# Designing a minibinder against a RelE/ParE family toxin

The target, a Bacteroidota type II toxin-antitoxin RelE/ParE family toxin, or possibly one domain of it: MKSGFNIIWSDEAKNNLLCIIDYFETNWNEKGLRNFFEKFEKTLQLISQNPQIFRLTNKRKNVRKCVFSKQTSIYYKFENNKVYLITLFDNRQNPKRLKILKVK

The starting binder, 90 residues long: MRRRRRRFSRRARREFLRLFLALIRLMLMTDDGESPRELKRQYYQEFRNAFREFIYEAGDDLDDDSDDFKELYFLRRMMSFFYDYFFFNN

Predicted starting complex, target first:
């Protein structure tokens, strides 16, 4: 891990990641989970090293939004050499994901 | 020595993936007063030991360029990444 801003996880962001993991595991999508984590690692490293790189979505609260994929956005802010992960919004983890499967 | 594809089968990869996900879930759970840092550190060491034993047991059957080898080291790298970001940065 290269040096950069320390990343502080909110409880909401931790729970969001748990839900994303549950989605991939419930759907037996090991390849999707691997691709998610591989991209997630690279994205967090980029934010940690260059937290100003993504645009502000809320100037008053200094919140920035990284569009991680069509399904997932990372909301964060930074100050004092720390990045605060606020929310990992992911459509696949929402309550309707359980209408899923047929299976297997 | 061995039939690499059979020793490090899809079943073995799934079992190690399940262990990885269980450890990630443990690290993501609230640890304020119930899951102290020492428990998370010990469990991480257990993962590393299990990984080392698995590599040793499969050693002659592994090929550094194989998809099986890449998947195994991917899981080790991800565990180390999450351990650093969840345990030492908080």
């Amino acid at each position: 891990m290269k040096s950069g801003f320390n990343i502080i996880w909110s409880d909401e962001a931790k729970n969001n990641l748990l839900c994303i993991i549950d989605y991939f595991e419930t759907n037996w999508n090991e390849k999707g989970l691997r691709n998610f984590f591989e991209k997630f690692e690279k994205t967090l490293q980029l934010i940690s090293q260059n937290p100003q790189i993504f645009r502000l979505t809320n100037k008053r609260k200094n919140v920035r939004k990284c569009v991680f994929s069509k399904q997932t956005s990372i909301y964060y802010k930074f100050e004092n050499n720390k990045v605060y992960l606020i929310t990992l919004f992911d459509n696949r983890q929402n309550p309707k994901r359980l209408k899923i499967l047929k299976v297997k | 020595m061995r039939r690499r594809r059979r020793r490090f089968s899809r079943r073995a990869r799934r079992e190690f993936l399940r262990l990885f996900l269980a450890l990630i879930r443990l690290m993501l759970m609230t640890d304020d007063g119930e899951s102290p840092r020492e428990l998370k550190r010990q469990y991480y060491q257990e993962f590393r030991n299990a990984f080392r034993e698995f590599i040793y047991e499969a050693g002659d059957d592994l090929d550094d360029d194989s998809d099986d080898f890449k998947e195994l080291y991917f899981l080790r790298r991800m565990m180390s990444f999450f351990y650093d970001y969840f345990f030492f940065n908080n």

The site covered a largely helical surface of the target, with hydrophobic residues such as Leu17, Leu33 and Phe37 among charged ones, and extended to a strand carrying Ile7 and Trp9. The binder met it with helices 1 and 3. All structures and binding outcomes here were computed, not measured.

Each step placed mutations in the best design so far, called the parent.

## The aromatic patch and helix 1

Step 1 combined Leu17→Val, Arg77→Glu, Phe81→Met and Phe82→Arg, which according to the structural model decreased binding. No reliable pose emerged. In the parent, binder Arg77 had paired with target Glu41, and binder Phe82 had rested on target Leu17, Phe37 and Phe40. Setting acid against acid and burying a charge were both plausible costs, though neither was tested alone.

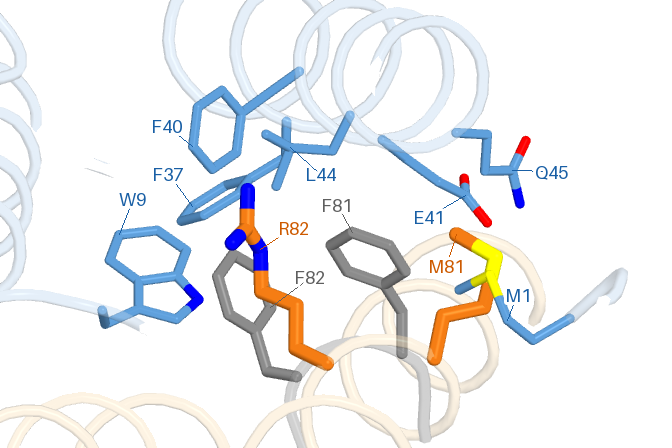
Phe82→Arg and Phe81→Met overlaid on the parent's pose near target Phe37, Phe40, Glu41 and Leu44, with old side chains gray, new ones orange and target residues blue. The close-ups each come from a single predicted structure, whose polar contacts are dashed; a bond that most other predictions lack is treated as absent in the text.

In step 2, Phe82→Lys and Asn90→His were engineered into the parent and greatly loosened predicted binding. Again the pose was uncertain. Binder Asn90, in a loop, had only grazed target Ile8, so suspicion fell on the charge replacing Phe82 in the hydrophobic patch.

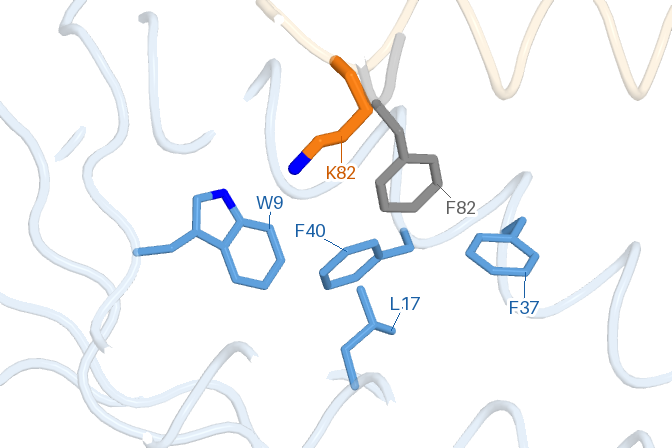
Phe82→Lys overlaid on the parent's pose beside target Leu17, Phe37 and Phe40.

Step 3 tried Leu17→Ile in helix 1, which was predicted to render the binder far more potent at binding. Leucine had touched target Glu30, whereas isoleucine also reached Trp28 and Leu33. Binder Arg18 gained contact with target Trp28, and binder Leu21 with target Phe37. Branching closer to the backbone apparently let this stretch fit more snugly. This design became the parent.

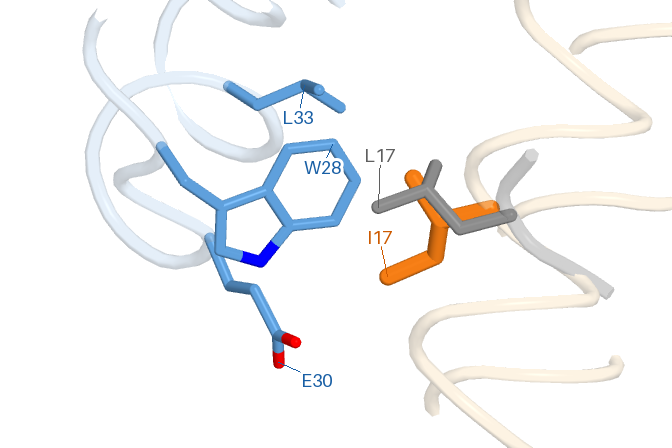
Leu17→Ile with target Trp28, Glu30 and Leu33.

The step 4 variant carried Phe20→Asn and Arg25→Ala, and its predicted affinity fell far below the parent's. It could not be placed reliably. The mutations removed a helix 1 ring that had lain against target Phe37 and a charge that had paired with target Asp22 and Glu25. Either loss could have mattered.

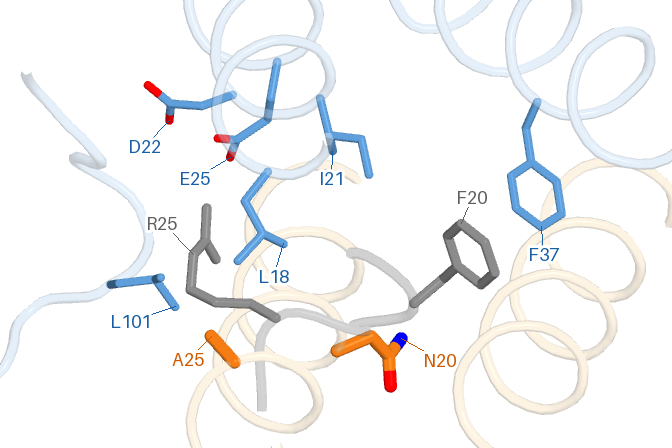
Arg25→Ala and Phe20→Asn with target Leu18, Asp22, Glu25 and Phe37.

Step 5 introduced Arg25→Lys, Leu28→Ile, Met78→Gln and Tyr85→Gln, and the predictions placed it above the parent. In helix 1, Lys25 kept both salt bridges and added target Ile21 to its contact with Leu18, while Ile28 still met target Lys14, Leu17 and Leu18. In helix 3, Gln78 preserved methionine's packing on target Phe37 and Glu41 and added a hydrogen bond to Glu41. Gln85 traded packing on target Ile7 for a hydrogen bond to Trp9. No mutation could be credited individually, and all four were carried forward.

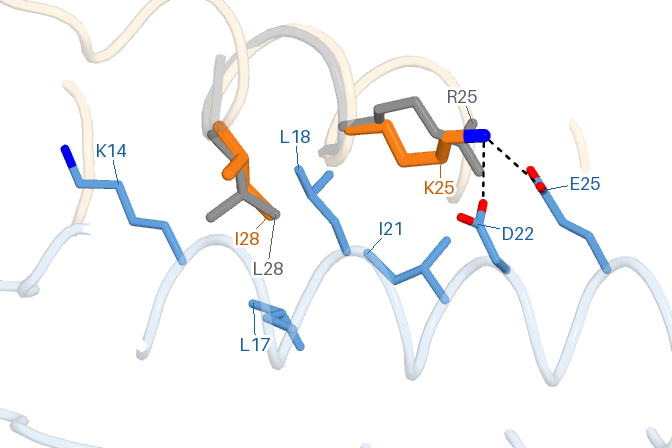
Arg25→Lys and Leu28→Ile with target Lys14, Leu17, Leu18, Ile21, Asp22 and Glu25.

## Along helix 3

Step 6 made Phe81→Val, which according to the model decreased binding. The binder's ring had covered target Glu41 and Leu44, but valine reached only Glu41. It was probably too short to supply the hydrophobic contact.

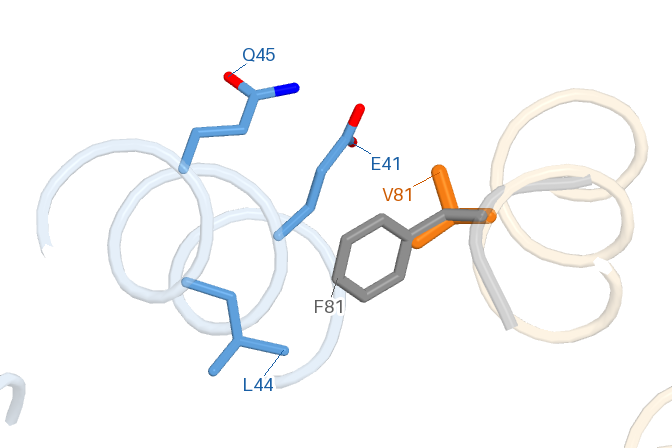
Phe81→Val with target Glu41, Leu44 and Gln45.

Engineered into the parent in step 7, Asn89→Leu roughly preserved predicted binding. Binder Asn89 had hydrogen-bonded to the backbone of target Ile7, while leucine found no lasting contact. That bond therefore seemed to contribute little, perhaps because water competes well at an interface's edge. The parent was retained.

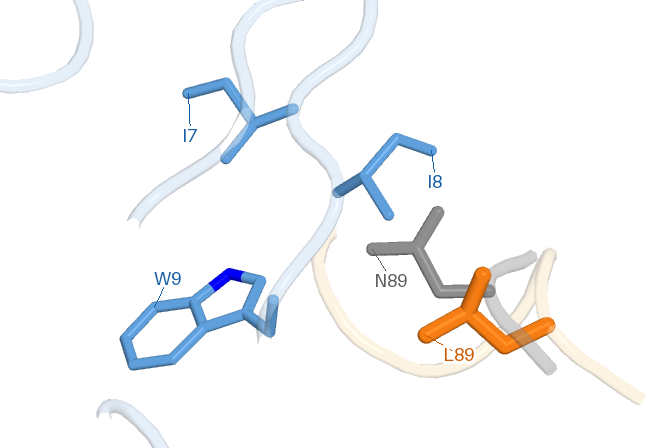
Asn89→Leu beside target Ile7, Ile8 and Trp9.

Step 8 brought together Ala22→Ser, Asp31→Pro, Phe82→Tyr and Phe86→Leu, which were expected to make the binder less potent at binding. Ser22, like alanine, only brushed target Glu25. Pro31, in a binder loop, gave up a salt bridge and a backbone hydrogen bond to target Lys14. Tyr82 kept target Phe37 and Phe40 but lost Leu17, and Leu86 kept target Trp9 but lost Lys14. The hydrogen bond from binder Gln85 to Trp9 also vanished. The cost may have been spread over these losses.

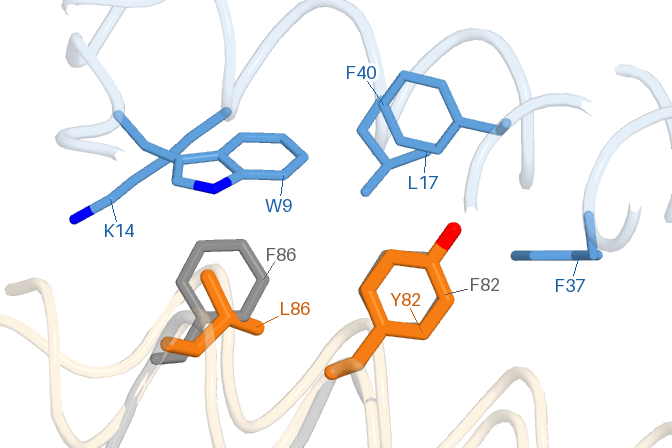
Phe82→Tyr and Phe86→Leu with target Trp9, Lys14, Leu17, Phe37 and Phe40.

For the step 9 variant, Phe74→Tyr, computed affinity decreased relative to the parent. Phenylalanine had packed against target Arg34, Phe37 and Glu38, while tyrosine kept only Glu38. Binder Ile24 gained contact with Phe37, but binder Gln78 lost its hydrogen bond to target Glu41. The added hydroxyl may have forced the ring out of a close fit.

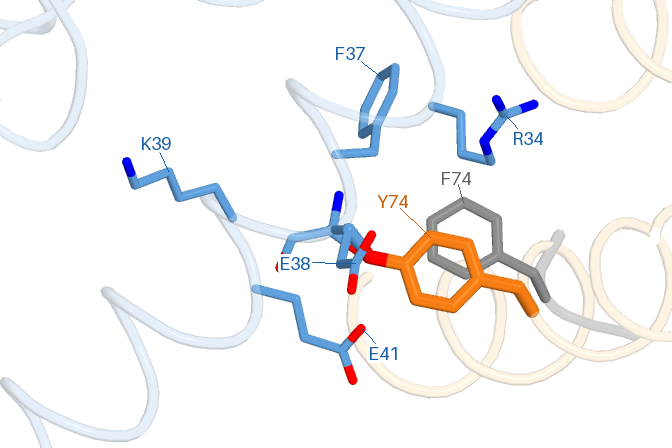
Phe74→Tyr with target Arg34, Phe37, Glu38 and Glu41.

## Position 25 and the two contact helices

Step 10 combined Arg18→Ile, Leu21→Phe, Lys25→Glu and Phe74→Lys, and its predicted binding fell far below the parent's. With no dependable pose, only the old contacts offered clues. Binder Glu25 would have faced the target's acidic Asp22 and Glu25, and Lys74 put a charge where a ring had met target Phe37. Binder Phe21 may also have crowded the space leucine had filled against target Ile21, Leu33 and Phe37, while Ile18 replaced a partner of target Trp28.

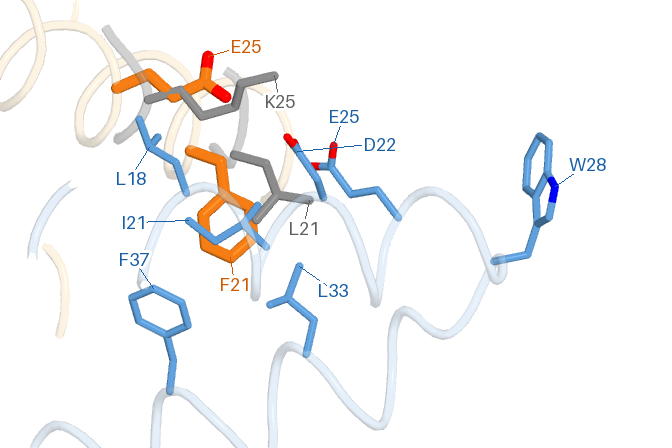
Leu21→Phe and Lys25→Glu with target Ile21, Asp22, Glu25, Leu33 and Phe37.

Step 11 tried Lys25→Trp, Arg77→Ile, Gln78→Trp and Asn89→Phe, which according to the model sharply decreased binding. The complex was not confidently placed. Hydrophobic side chains had replaced the binder's polar partners for target Asp22, Glu25, Glu41 and the Ile7 backbone. Covering acids without pairing them is generally costly, and the tryptophans may also have been too bulky.

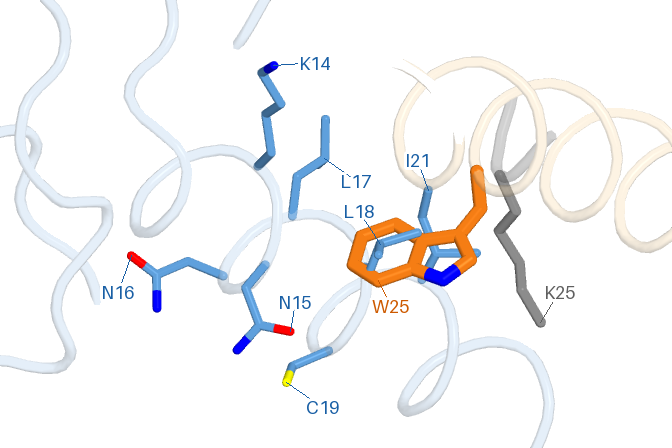
Lys25→Trp overlaid on the parent's pose near target Lys14, Leu17, Leu18 and Ile21.

In step 12, Lys25→Tyr, Gln78→Ile, Phe81→His and Asn89→Ile greatly loosened predicted binding, again with no trustworthy pose. The binder gave up its charge facing target Asp22 and Glu25 and its hydrogen bond from position 78 to Glu41, and offered target Leu44 a more polar ring. Every variant lacking a positive charge at binder position 25 had fared much worse, although each carried other mutations.

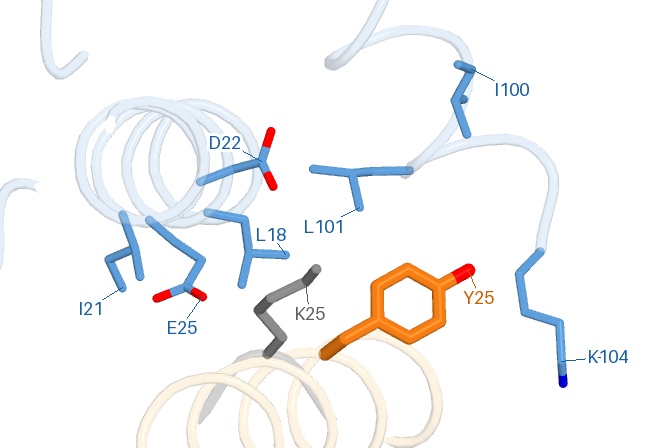
Lys25→Tyr with target Leu18, Ile21, Asp22 and Glu25.

## The margins of the interface

Step 13 paired Lys40→Leu with Leu75→Tyr, which were predicted to render the binder more potent at binding. Position 40, in helix 2, made no persistent target contact before or after. In helix 3, Leu75 had made none either, but the longer tyrosine reached target Leu33. This added packing was a plausible explanation, though an effect of Leu40 on the binder's own fold could not be excluded. Both mutations entered the parent.

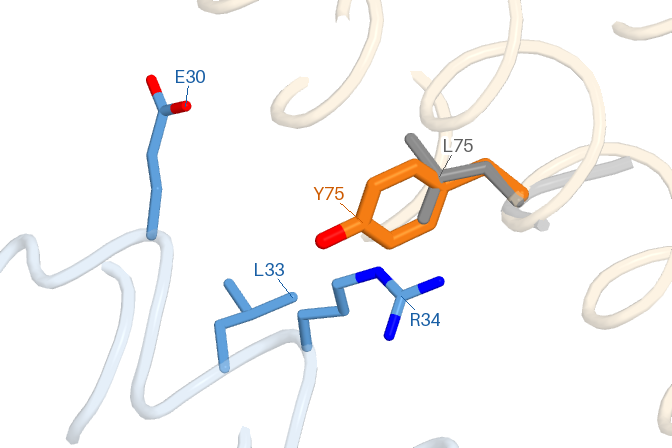
Leu75→Tyr with target Glu30, Leu33 and Arg34.

The step 14 variant carried Arg10→Glu and Phe88→Arg, and its predicted affinity was lower than the parent's. Neither original residue had held a stable target contact, and nor did Glu10, but Arg88 came near the like charge of target Lys2. Elsewhere, binder Asp32 paired with target Lys14 while approaching target Asp11, another like charge, and binder Met29 lost contact with target Leu18.

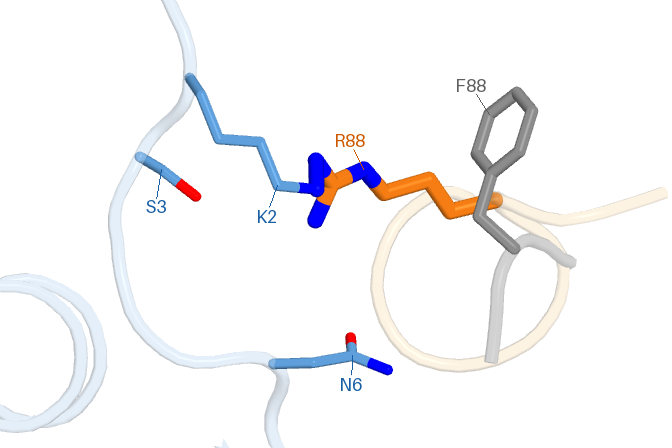
Phe88→Arg near target Lys2, Ser3 and Asn6.

Step 15 tested Ala22→Arg, which the predictions placed about level with the parent. Neither side chain at this helix 1 position engaged the target consistently, so the new charge apparently had little to gain or disturb. It was not kept.

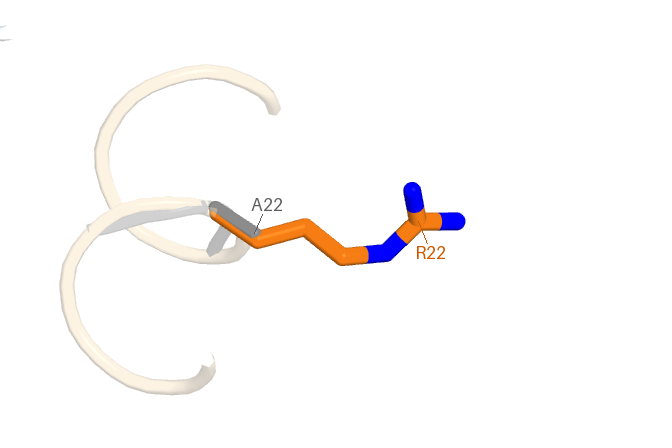
Ala22→Arg, with no target residue near enough to be drawn.

Step 16 made Phe88→Arg alone, and according to the model it decreased binding. This time the arginine had no lasting target contact, so repulsion from Lys2 could not account for both results. Binder Phe82 lost its packing on target Leu17, hinting at an indirect shift of helix 3, but the contacts left the cause unclear.

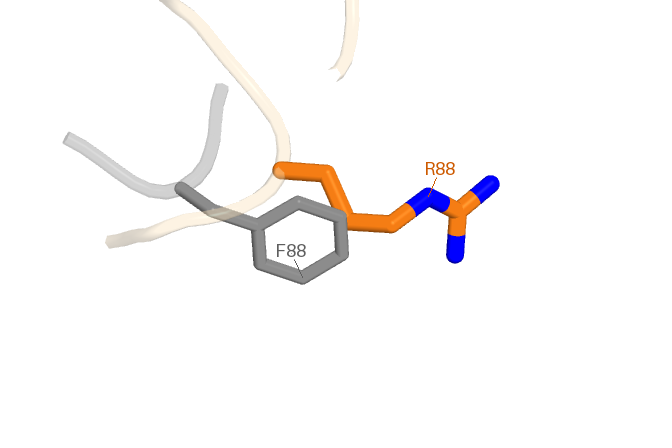
Phe88→Arg with the parent overlaid on the new pose and no target residue near enough to be drawn.

## The interface as a whole

The best design came from step 13 and carried Leu17→Ile, Arg25→Lys, Leu28→Ile, Lys40→Leu, Leu75→Tyr, Met78→Gln and Tyr85→Gln. Its interface was modelled with confidence, and its predicted binding was far better than the starting binder's.

Its sequence: MRRRRRRFSRRARREFIRLFLALIKLMIMTDDGESPRELLRQYYQEFRNAFREFIYEAGDDLDDDSDDFKELYFYRRQMSFFYDQFFFNN

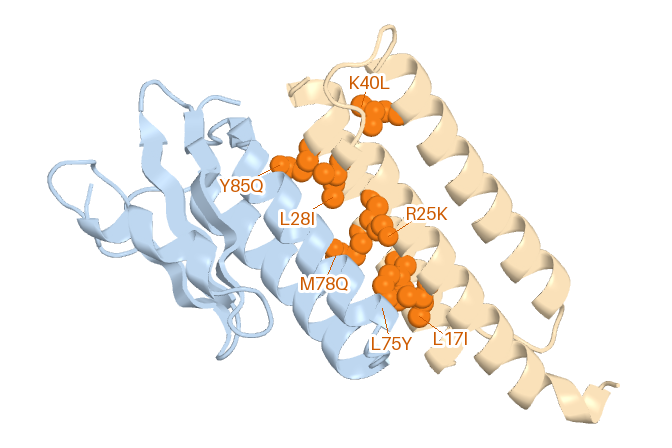
The final complex, with the target pale blue, the binder pale orange and side chains that differ from the start shown as orange spheres.

The predictions favored a closely fitted hydrophobic centre. Binder Ile17, against target Trp28, Glu30 and Leu33, was the clearest single gain. Phenylalanine was preferred to tyrosine at binder position 74 and to valine at 81. With less direct evidence, the better designs also placed binder Phe20, Leu21 and Phe82 around target Phe37, Tyr75 on target Leu33, and Phe86 on target Trp9.

Around that centre, they favored partners for the target's acids: lysine or arginine at binder position 25 for Asp22 and Glu25, and Arg77 and Gln78 for Glu41. This evidence came from combined mutations. Binder positions 22 and 89 each tolerated the one substitution tested there alone.

The predictions argued against putting charges into the hydrophobic patch, facing the target's acids with acidic or bulky hydrophobic residues, and replacing binder Phe88 with arginine, even though that phenylalanine lacked a stable contact with the target.